Edits to a helical minibinder against an Aquiflexum lipocalin-like protein

The binder covered a patch of β-strands and adjoining loops on the target, a lipocalin-like domain-containing protein from Aquiflexum. This surface mixed aliphatic side chains and a tyrosine with polar and charged groups, and the 68-residue binder laid two helices across it. All structures and outcomes described here were computed by a model, and none was measured.

Target sequence: MKKLLVPVLFLLLMFSCNQVDKNPEFNILGYWNLAELTNSWTNETVIGEELDFTERYIFNGDGTFIKTSTIAKGQGETAAIPDQALGLFELIPSDDSGYIFKVILTYDTNVHMAANCSEGNQEFMFITGDKKLTNMTSAACDGPVFVYTKK

Starting binder sequence: NSPIQEALIRIVRRYIEKLRREIFRLVYEMIEAEGEGDEERFREADRRTRRAARPYRAARDLLALLEA

Backbone model:
Amino acid sequence: MKKLLVPVLFLLLMFSCNQVDKNPEFNILGYWNLAELTNSWTNETVIGEELDFTERYIFNGDGTFIKTSTIAKGQGETAAIPDQALGLFELIPSDDSGYIFKVILTYDTNVHMAANCSEGNQEFMFITGDKKLTNMTSAACDGPVFVYTKK
Amino acid sequence: NSPIQEALIRIVRRYIEKLRREIFRLVYEMIEAEGEGDEERFREADRRTRRAARPYRAARDLLALLEA
């Protein structure tokens, strides 16, 4: 019994020696609005009010998300009512120096709204070090790069 | 799968669909309120959307369990 106490105490000390810098805790919950669009063909970036459509993600504390977008409505339509999709999301820590989280969206409805290079129901995005939500997946099939900022 | 299990799955799926329709209606209301500058209506619709999302997630989890 006496010799067992030393190994147990040593294990507790090893856990206590783990120190992590206290950074502001990242919070994905809330509204994320499309802020930048970079065209993969021209490398031109459109920002702010120069965007021709609106797009938003809403992340809820229960792990659901809602996406709204007017991209499919075309410029000739007045008072466009956005398309909507609903699904679940997962936030995965990343040790990549450029990204602090990976975001995996699984669409339950309107799967065609997933910005991916497939007909699948998943969309993959990243939270960059400057805490923006970025979809670079569409660029692999000549789609744009989308950047969203939290409201 | 038993006839009772299949009936329960159908009931849960119908409930999920009802919640999805409610969420989409509330989100449309939020967008309409935002466009009209009606902050009170926006906040109420936002609050109700979040309240509907919780049982939606719970029902989705139940369905996954039932289908396993």
């Amino acid at each position: 019994m006496k010799k067992l106490l030393v190994p147990v105490l040593f294990l507790l000390l090893m856990f206590s020696c783990n120190q992590v810098d206290k950074n502001p805790e990242f919070n994905i919950l809330g509204y994320w609005n499309l802020a930048e669009l970079t065209n993969s063909w021209t490398n031109e970036t459109v920002i702010g009010e120069e965007l021709d459509f609106t797009e938003r993600y809403i992340f809820n504390g229960d792990g659901t998300f809602i996406k709204t977008s007017t991209i499919a409505k075309g410029q000739g339509e007045t008072a466009a009512i956005p398309d909507q999709a609903l699904g679940l999301f997962e936030l995965i820590p990343s040790d990549d120096s450029g990204y602090i989280f990976k975001v995996i969206l699984t669409y339950d409805t309107n799967v065609h709204m997933a910005a991916n290079c497939s007909e699948g129901n998943q969309e993959f995005m990243f939270i960059t070090g400057d805490k923006k939500l970025t979809n670079m997946t569409s660029a692999a099939c000549d789609g744009p790069v989308f950047v969203y900022t939290k409201k | 799968n038993s006839p009772i299990q299949e009936a329960l799955i159908r009931i849960v799926r119908r409930y999920i669909e009802k919640l999805r329709r409610e969420i989409f209606r509330l989100v449309y209301e939020m967008i309409e309120a935002e466009g009209e500058g009606d902050e009170e209506r926006f906040r109420e619709a936002d609050r109700r959307t979040r309240r509907a999302a919780r049982p939606y997630r719970a029902a989705r989890d139940l369905l996954a369990l039932l289908e396993a």

In the starting model, the binder's first helix rested on target I66, Q84, L86 and their neighbours. Its second helix ran from target Y31 past D62 to L88 and D108. Each step was compared with the reference, meaning the best design up to that point, which at first was the starting binder. All edits were made in the binder.

Step 1. E29L replaced a glutamate in the first helix that had no stable contact with the target. Predicted binding was essentially unchanged. The leucine made no lasting contact either, so the added hydrophobic surface presumably had nothing to bury itself against. The starting design remained the reference.

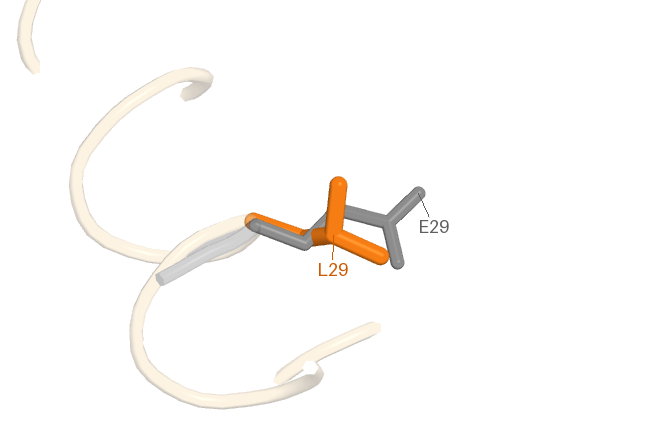
The E29L site, with no target residue near enough to draw; in the close-ups, old side chains are gray, new ones orange and target residues blue. Dashes in these pictures mark polar contacts in a single prediction; some don't hold up in repeat predictions, and the text doesn't count them.

Step 2. V27K and F42Y were introduced together. Binder V27 had been seated against target I66 and Q84, and binder F42 against target Y31. The pair was predicted to diminish binding sharply and was discarded. The variant could not be placed reliably on the target, so its contacts were unknown. A long, charged lysine seemed a poor substitute for a valine in a hydrophobic contact, although the effect of the new tyrosine hydroxyl could not be separated from it.

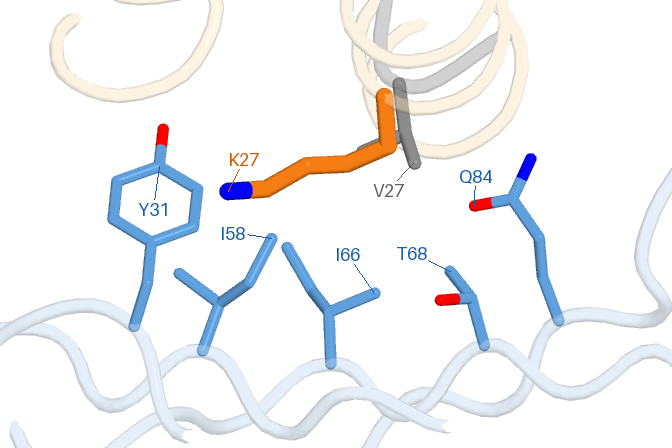
V27K laid onto the reference pose, with target Y31, I58, I66, T68 and Q84.

Step 3. R60P changed an arginine in the second helix that lay along target L88 and D108 and formed a salt bridge with the latter. The modelled interface deteriorated badly, and the arginine was kept. No dependable binding geometry emerged. Proline cannot pair with an aspartate and lacks the backbone NH that a helix needs, so lost charge pairing and a distorted helix were both plausible causes.

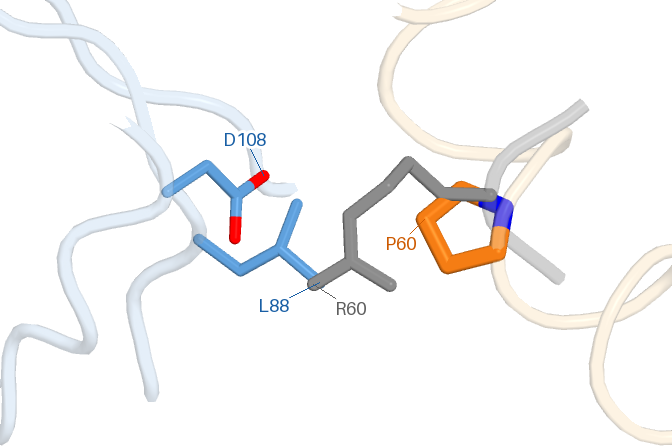
R60P superimposed on the reference pose, beside target L88 and D108.

Step 4. V27R altered only the valine that contacted target I66 and Q84. The variant came out far behind in the prediction and was dropped, with no trustworthy model of its complex. Here a single edit was enough to do the damage. Together with the lysine variant, it suggested that this site between the binder and the target's sheet could not accommodate a long, positively charged side chain.

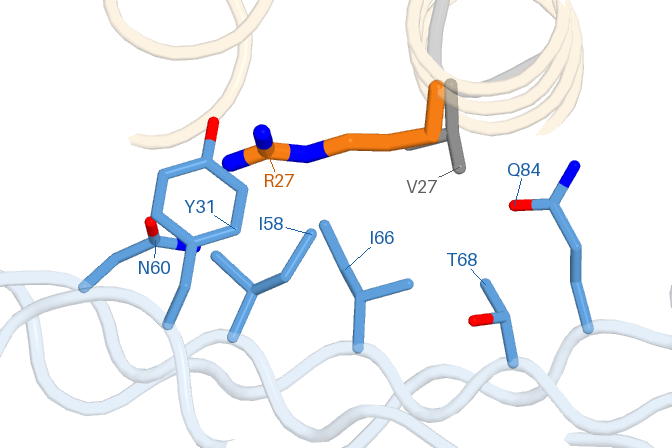
V27R on the reference pose, among target Y31, I58, N60, I66, T68 and Q84.

Step 5. I31G and E34W changed the end of the first helix. Binder I31 had leaned on target T68 and P82, while E34 had formed salt bridges with target R56 and K151. The edits were expected to reduce affinity greatly, and neither was retained. The binder's position became uncertain. Glycine removes side-chain packing and tends to loosen a helix, and tryptophan puts a large neutral ring in place of a complementary charge. Either could have been responsible.

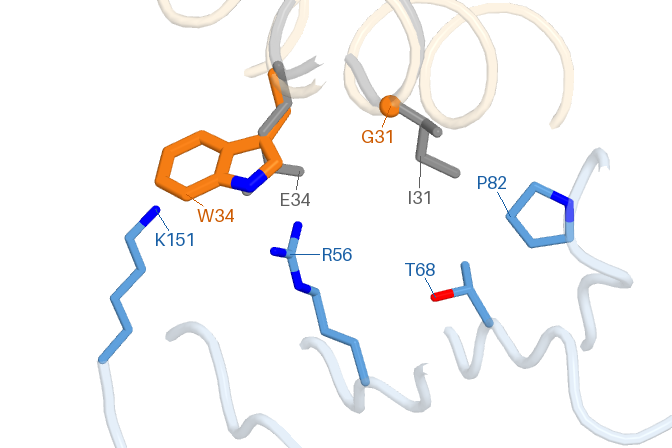
I31G and E34W laid onto the reference pose, with target R56, T68, P82 and K151.

Step 6. A53N and Y56K were both in the second helix. Binder A53 had only grazed target N60, D62 and T64, whereas binder Y56 had rested on target L86 and hydrogen-bonded to D108. The modelled interaction became much weaker, and the reference stood. No convincing complex was obtained. Lysine might in principle pair with D108, but it would not replace an aromatic ring against a leucine. The asparagine may also have crowded the space that alanine had occupied.

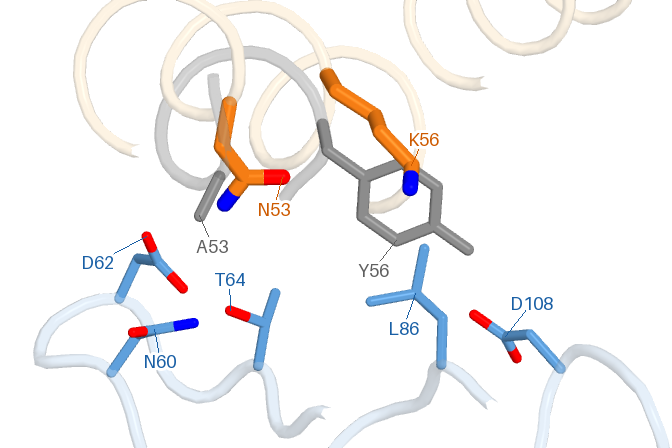
A53N and Y56K shown on the reference pose, near target N60, D62, T64, L86 and D108.

Step 7. R57E reversed the charge of a binder arginine that hydrogen-bonded to the backbone of target D62 and lay against D62 and L88. This was predicted to diminish binding severely, so it was not carried forward. The model failed to settle on a bound arrangement. A glutamate side chain cannot donate the hydrogen bond that arginine had supplied, and its negative charge was probably unwelcome beside D62.

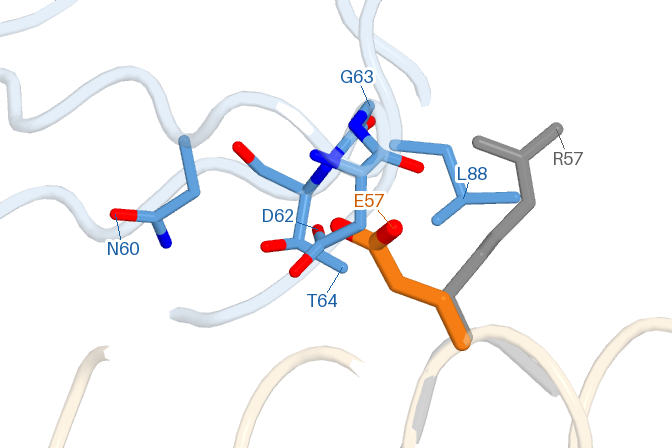
R57E overlaid on the reference pose, with target N60, D62, G63, T64 and L88.

Step 8. R50K exchanged one basic residue for another at a second-helix position that had only brushed target N60 and D62. The modelled interface improved, and the variant became the reference. The lysine remained in marginal contact, now with target Y31 as well. On the other helix, binder Y28 gained packing against target P82 and a hydrogen bond to its backbone. The local contacts did not explain the gain, though the slimmer side chain may have let the binder settle a little differently.

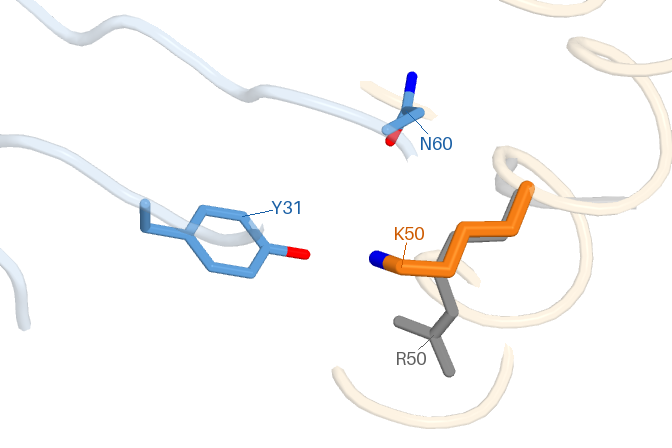
R50K, with target Y31 and N60.

Step 9. F24Y and F42H altered two aromatic residues. In the reference, binder F24 made a backbone hydrogen bond with target Q84 and lay against Q84, A85, L86 and T109, while binder F42 contacted target Y31. The variant came out about level in the prediction and was not adopted. Y24 kept only the interactions with Q84, and H42 still rested on target Y31. Binder I23 gained contact with target L86 as binder R20 lost it, and binder Y28 let go of target P82. Similar rings thus appeared tolerable at both sites, despite some rearrangement.

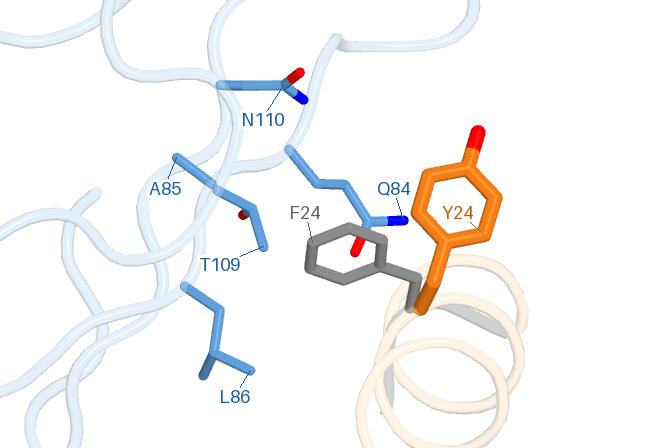
F24Y, with target Q84, A85, L86, T109 and N110.

Step 10. T49I and A53S changed residues one turn apart in the second helix. Binder T49 had been in slight contact with target I66, and A53 with target N60, D62 and T64. The pair was expected to enhance affinity, and both edits joined R50K in a new reference. S53 hydrogen-bonded to target D62 and fitted against T64, while I49 still only skimmed I66. Binder M30 also gained contact with target I58. Serine probably suited the site because it added a hydroxyl with little extra bulk, but neither edit was tested alone and the gain could not be assigned to one.

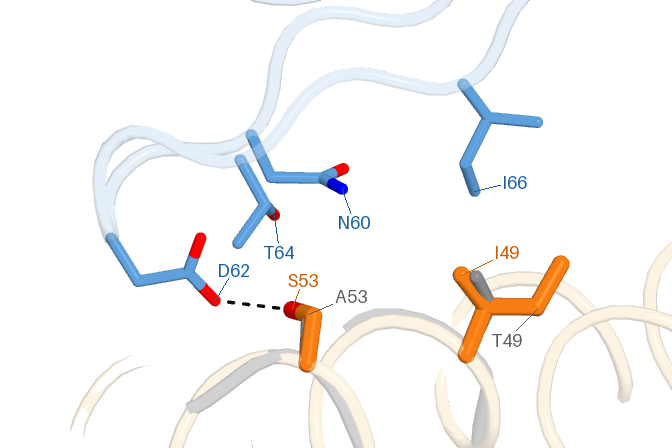
T49I and A53S, with target N60, D62, T64 and I66.

Step 11. I11A and I31Q replaced two isoleucines in the first helix. Binder I11 had no persistent target contact, and I31 now rested on target P82. The modelled interaction was about as strong as before, and the reference was kept. A11 stayed clear of the target, and Q31 only grazed target T68. Binder F24 picked up contact with target T109, while binder Y28 lost target I81. The packing of I31 therefore seemed dispensable in this design, which hinted that losing it had not been the main problem in step 5.

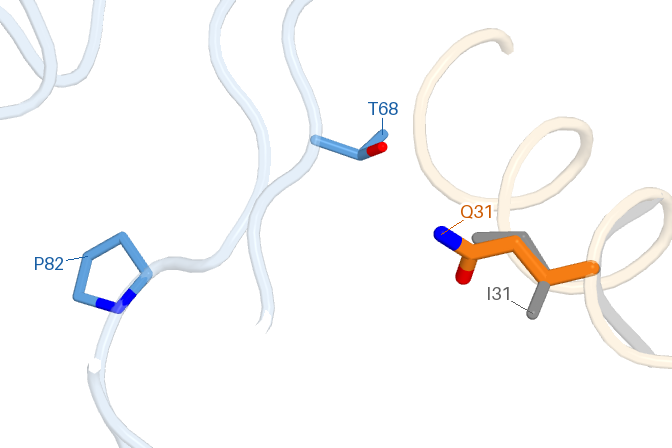
I31Q, with target T68 and P82.

Step 12. E36A and E40A removed two binder glutamates near the turn between the helices, neither in regular contact with the target. Expected affinity hardly moved, and the edits were set aside. The alanines made no stable contacts, and the hydrogen bond from binder Y28 to the backbone of target P82 was lost. Neither those charges nor that bond appeared essential.

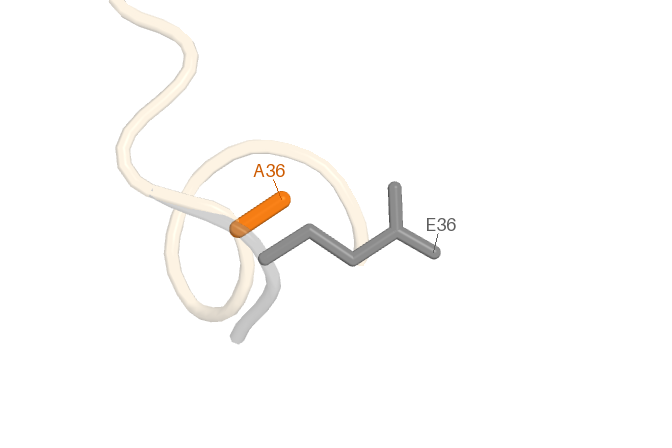
The E36A site, with no target residue close enough to be drawn.

Step 13. D46N and R57H changed two hydrogen-bonding residues in the second helix. Binder D46 had bonded to and lain against target Y31, and binder R57 had bonded to the backbone of target D62 while contacting L88. The variant fell far behind in the prediction and was rejected. Its placement was too uncertain to yield contacts. Asparagine is a weaker hydrogen-bond acceptor than aspartate, and histidine lacks the reach and usually the charge of arginine. The loss was consistent with the need for arginine suggested by step 7, but D46N may have contributed.

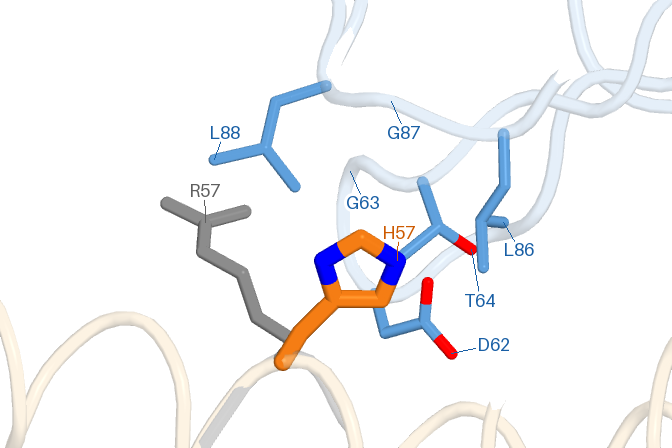
R57H laid onto the reference pose, with target D62, G63, T64, L86, G87 and L88.

Step 14. S53E replaced the binder serine that hydrogen-bonded to target D62 and sat against T64. The modelled interface deteriorated markedly, and serine was retained. No reliable bound structure was found. Glutamate probably brought too much bulk to a site that had accepted alanine and serine, as well as a negative charge close to D62.

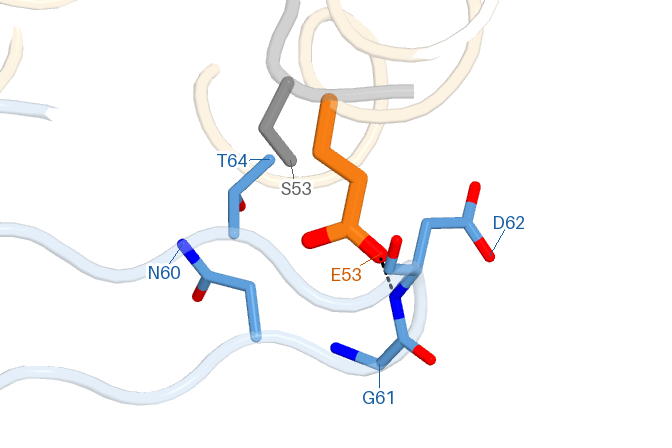
S53E, with target N60, G61, D62 and T64.

Step 15. D46Y and S53K replaced the binder's hydrogen-bond partners for target Y31 and D62, respectively. The combination was predicted to diminish binding greatly and was not kept. Again, the model offered no credible placement. Lysine's charge should have complemented D62, yet every variant with a residue larger than serine at position 53 had fared poorly, which pointed to limited space. That inference remained tentative, because the bulky tyrosine at position 46 could itself have disrupted the contact with target Y31.

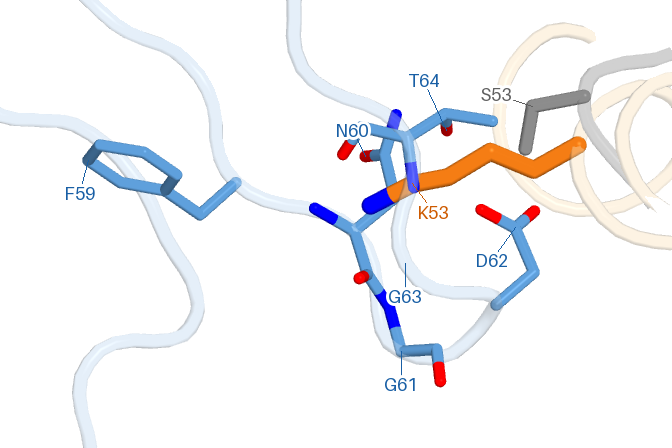
S53K on the reference pose, with target F59, N60, G61, D62, G63 and T64.

Step 16. E22Q neutralized a first-helix glutamate with no sustained target contact. The modelled interaction became neither appreciably stronger nor weaker, and the reference was unchanged. The glutamine also stayed away from the target, suggesting that this charge mattered little to the interface.

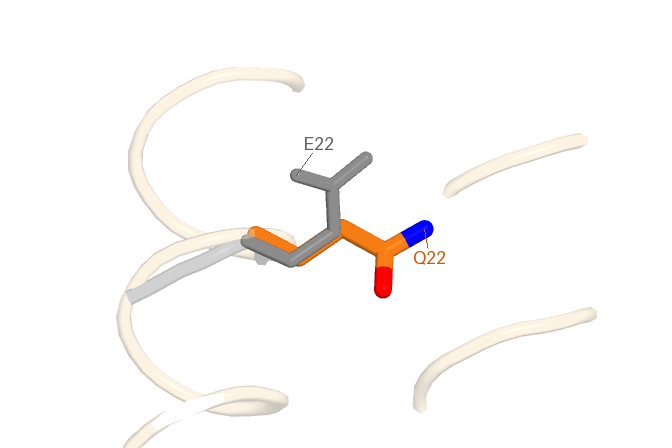
The E22Q site, where no target residue lay within drawing distance.

The best design overall was the one from step 10, carrying T49I, R50K and A53S. It came out far ahead of the starting binder in the prediction, and its interface was modelled with confidence.

Final binder sequence: NSPIQEALIRIVRRYIEKLRREIFRLVYEMIEAEGEGDEERFREADRRIKRASRPYRAARDLLALLEA

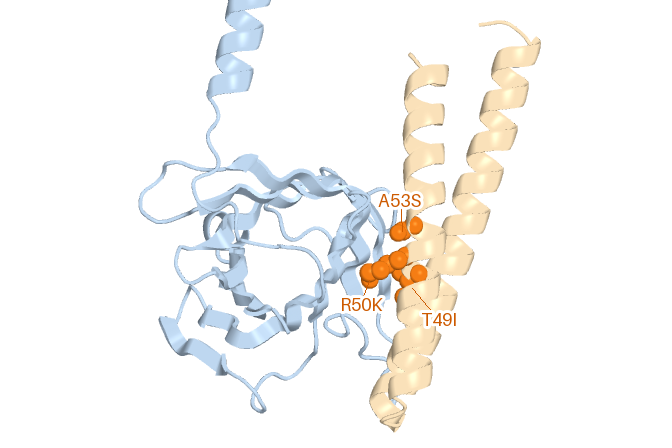
The whole final complex, with the target pale blue, the binder pale orange and the side chains that differ from the start as orange spheres.

Against this target, the predictions favored keeping a compact hydrophobic residue at binder position 27, over target I66 and Q84, and arginines at positions 57 and 60, facing target D62, L88 and D108. At binder position 53 they favored a small side chain, with the serine that bonded to target D62 present in the best design alongside I49 and K50. Binder E34, D46 and Y56 supplied polar contacts to target R56, Y31 and D108, respectively, and seemed worth preserving, although each was changed only in combination with another edit. Binder positions 24 and 42 accepted similar aromatic rings, position 31 tolerated glutamine, and edits away from the interface made little predicted difference. The changes to avoid were long basic side chains at binder position 27, bulky residues at 53, acidic residues at 53 or 57 beside target D62, and proline at binder position 60.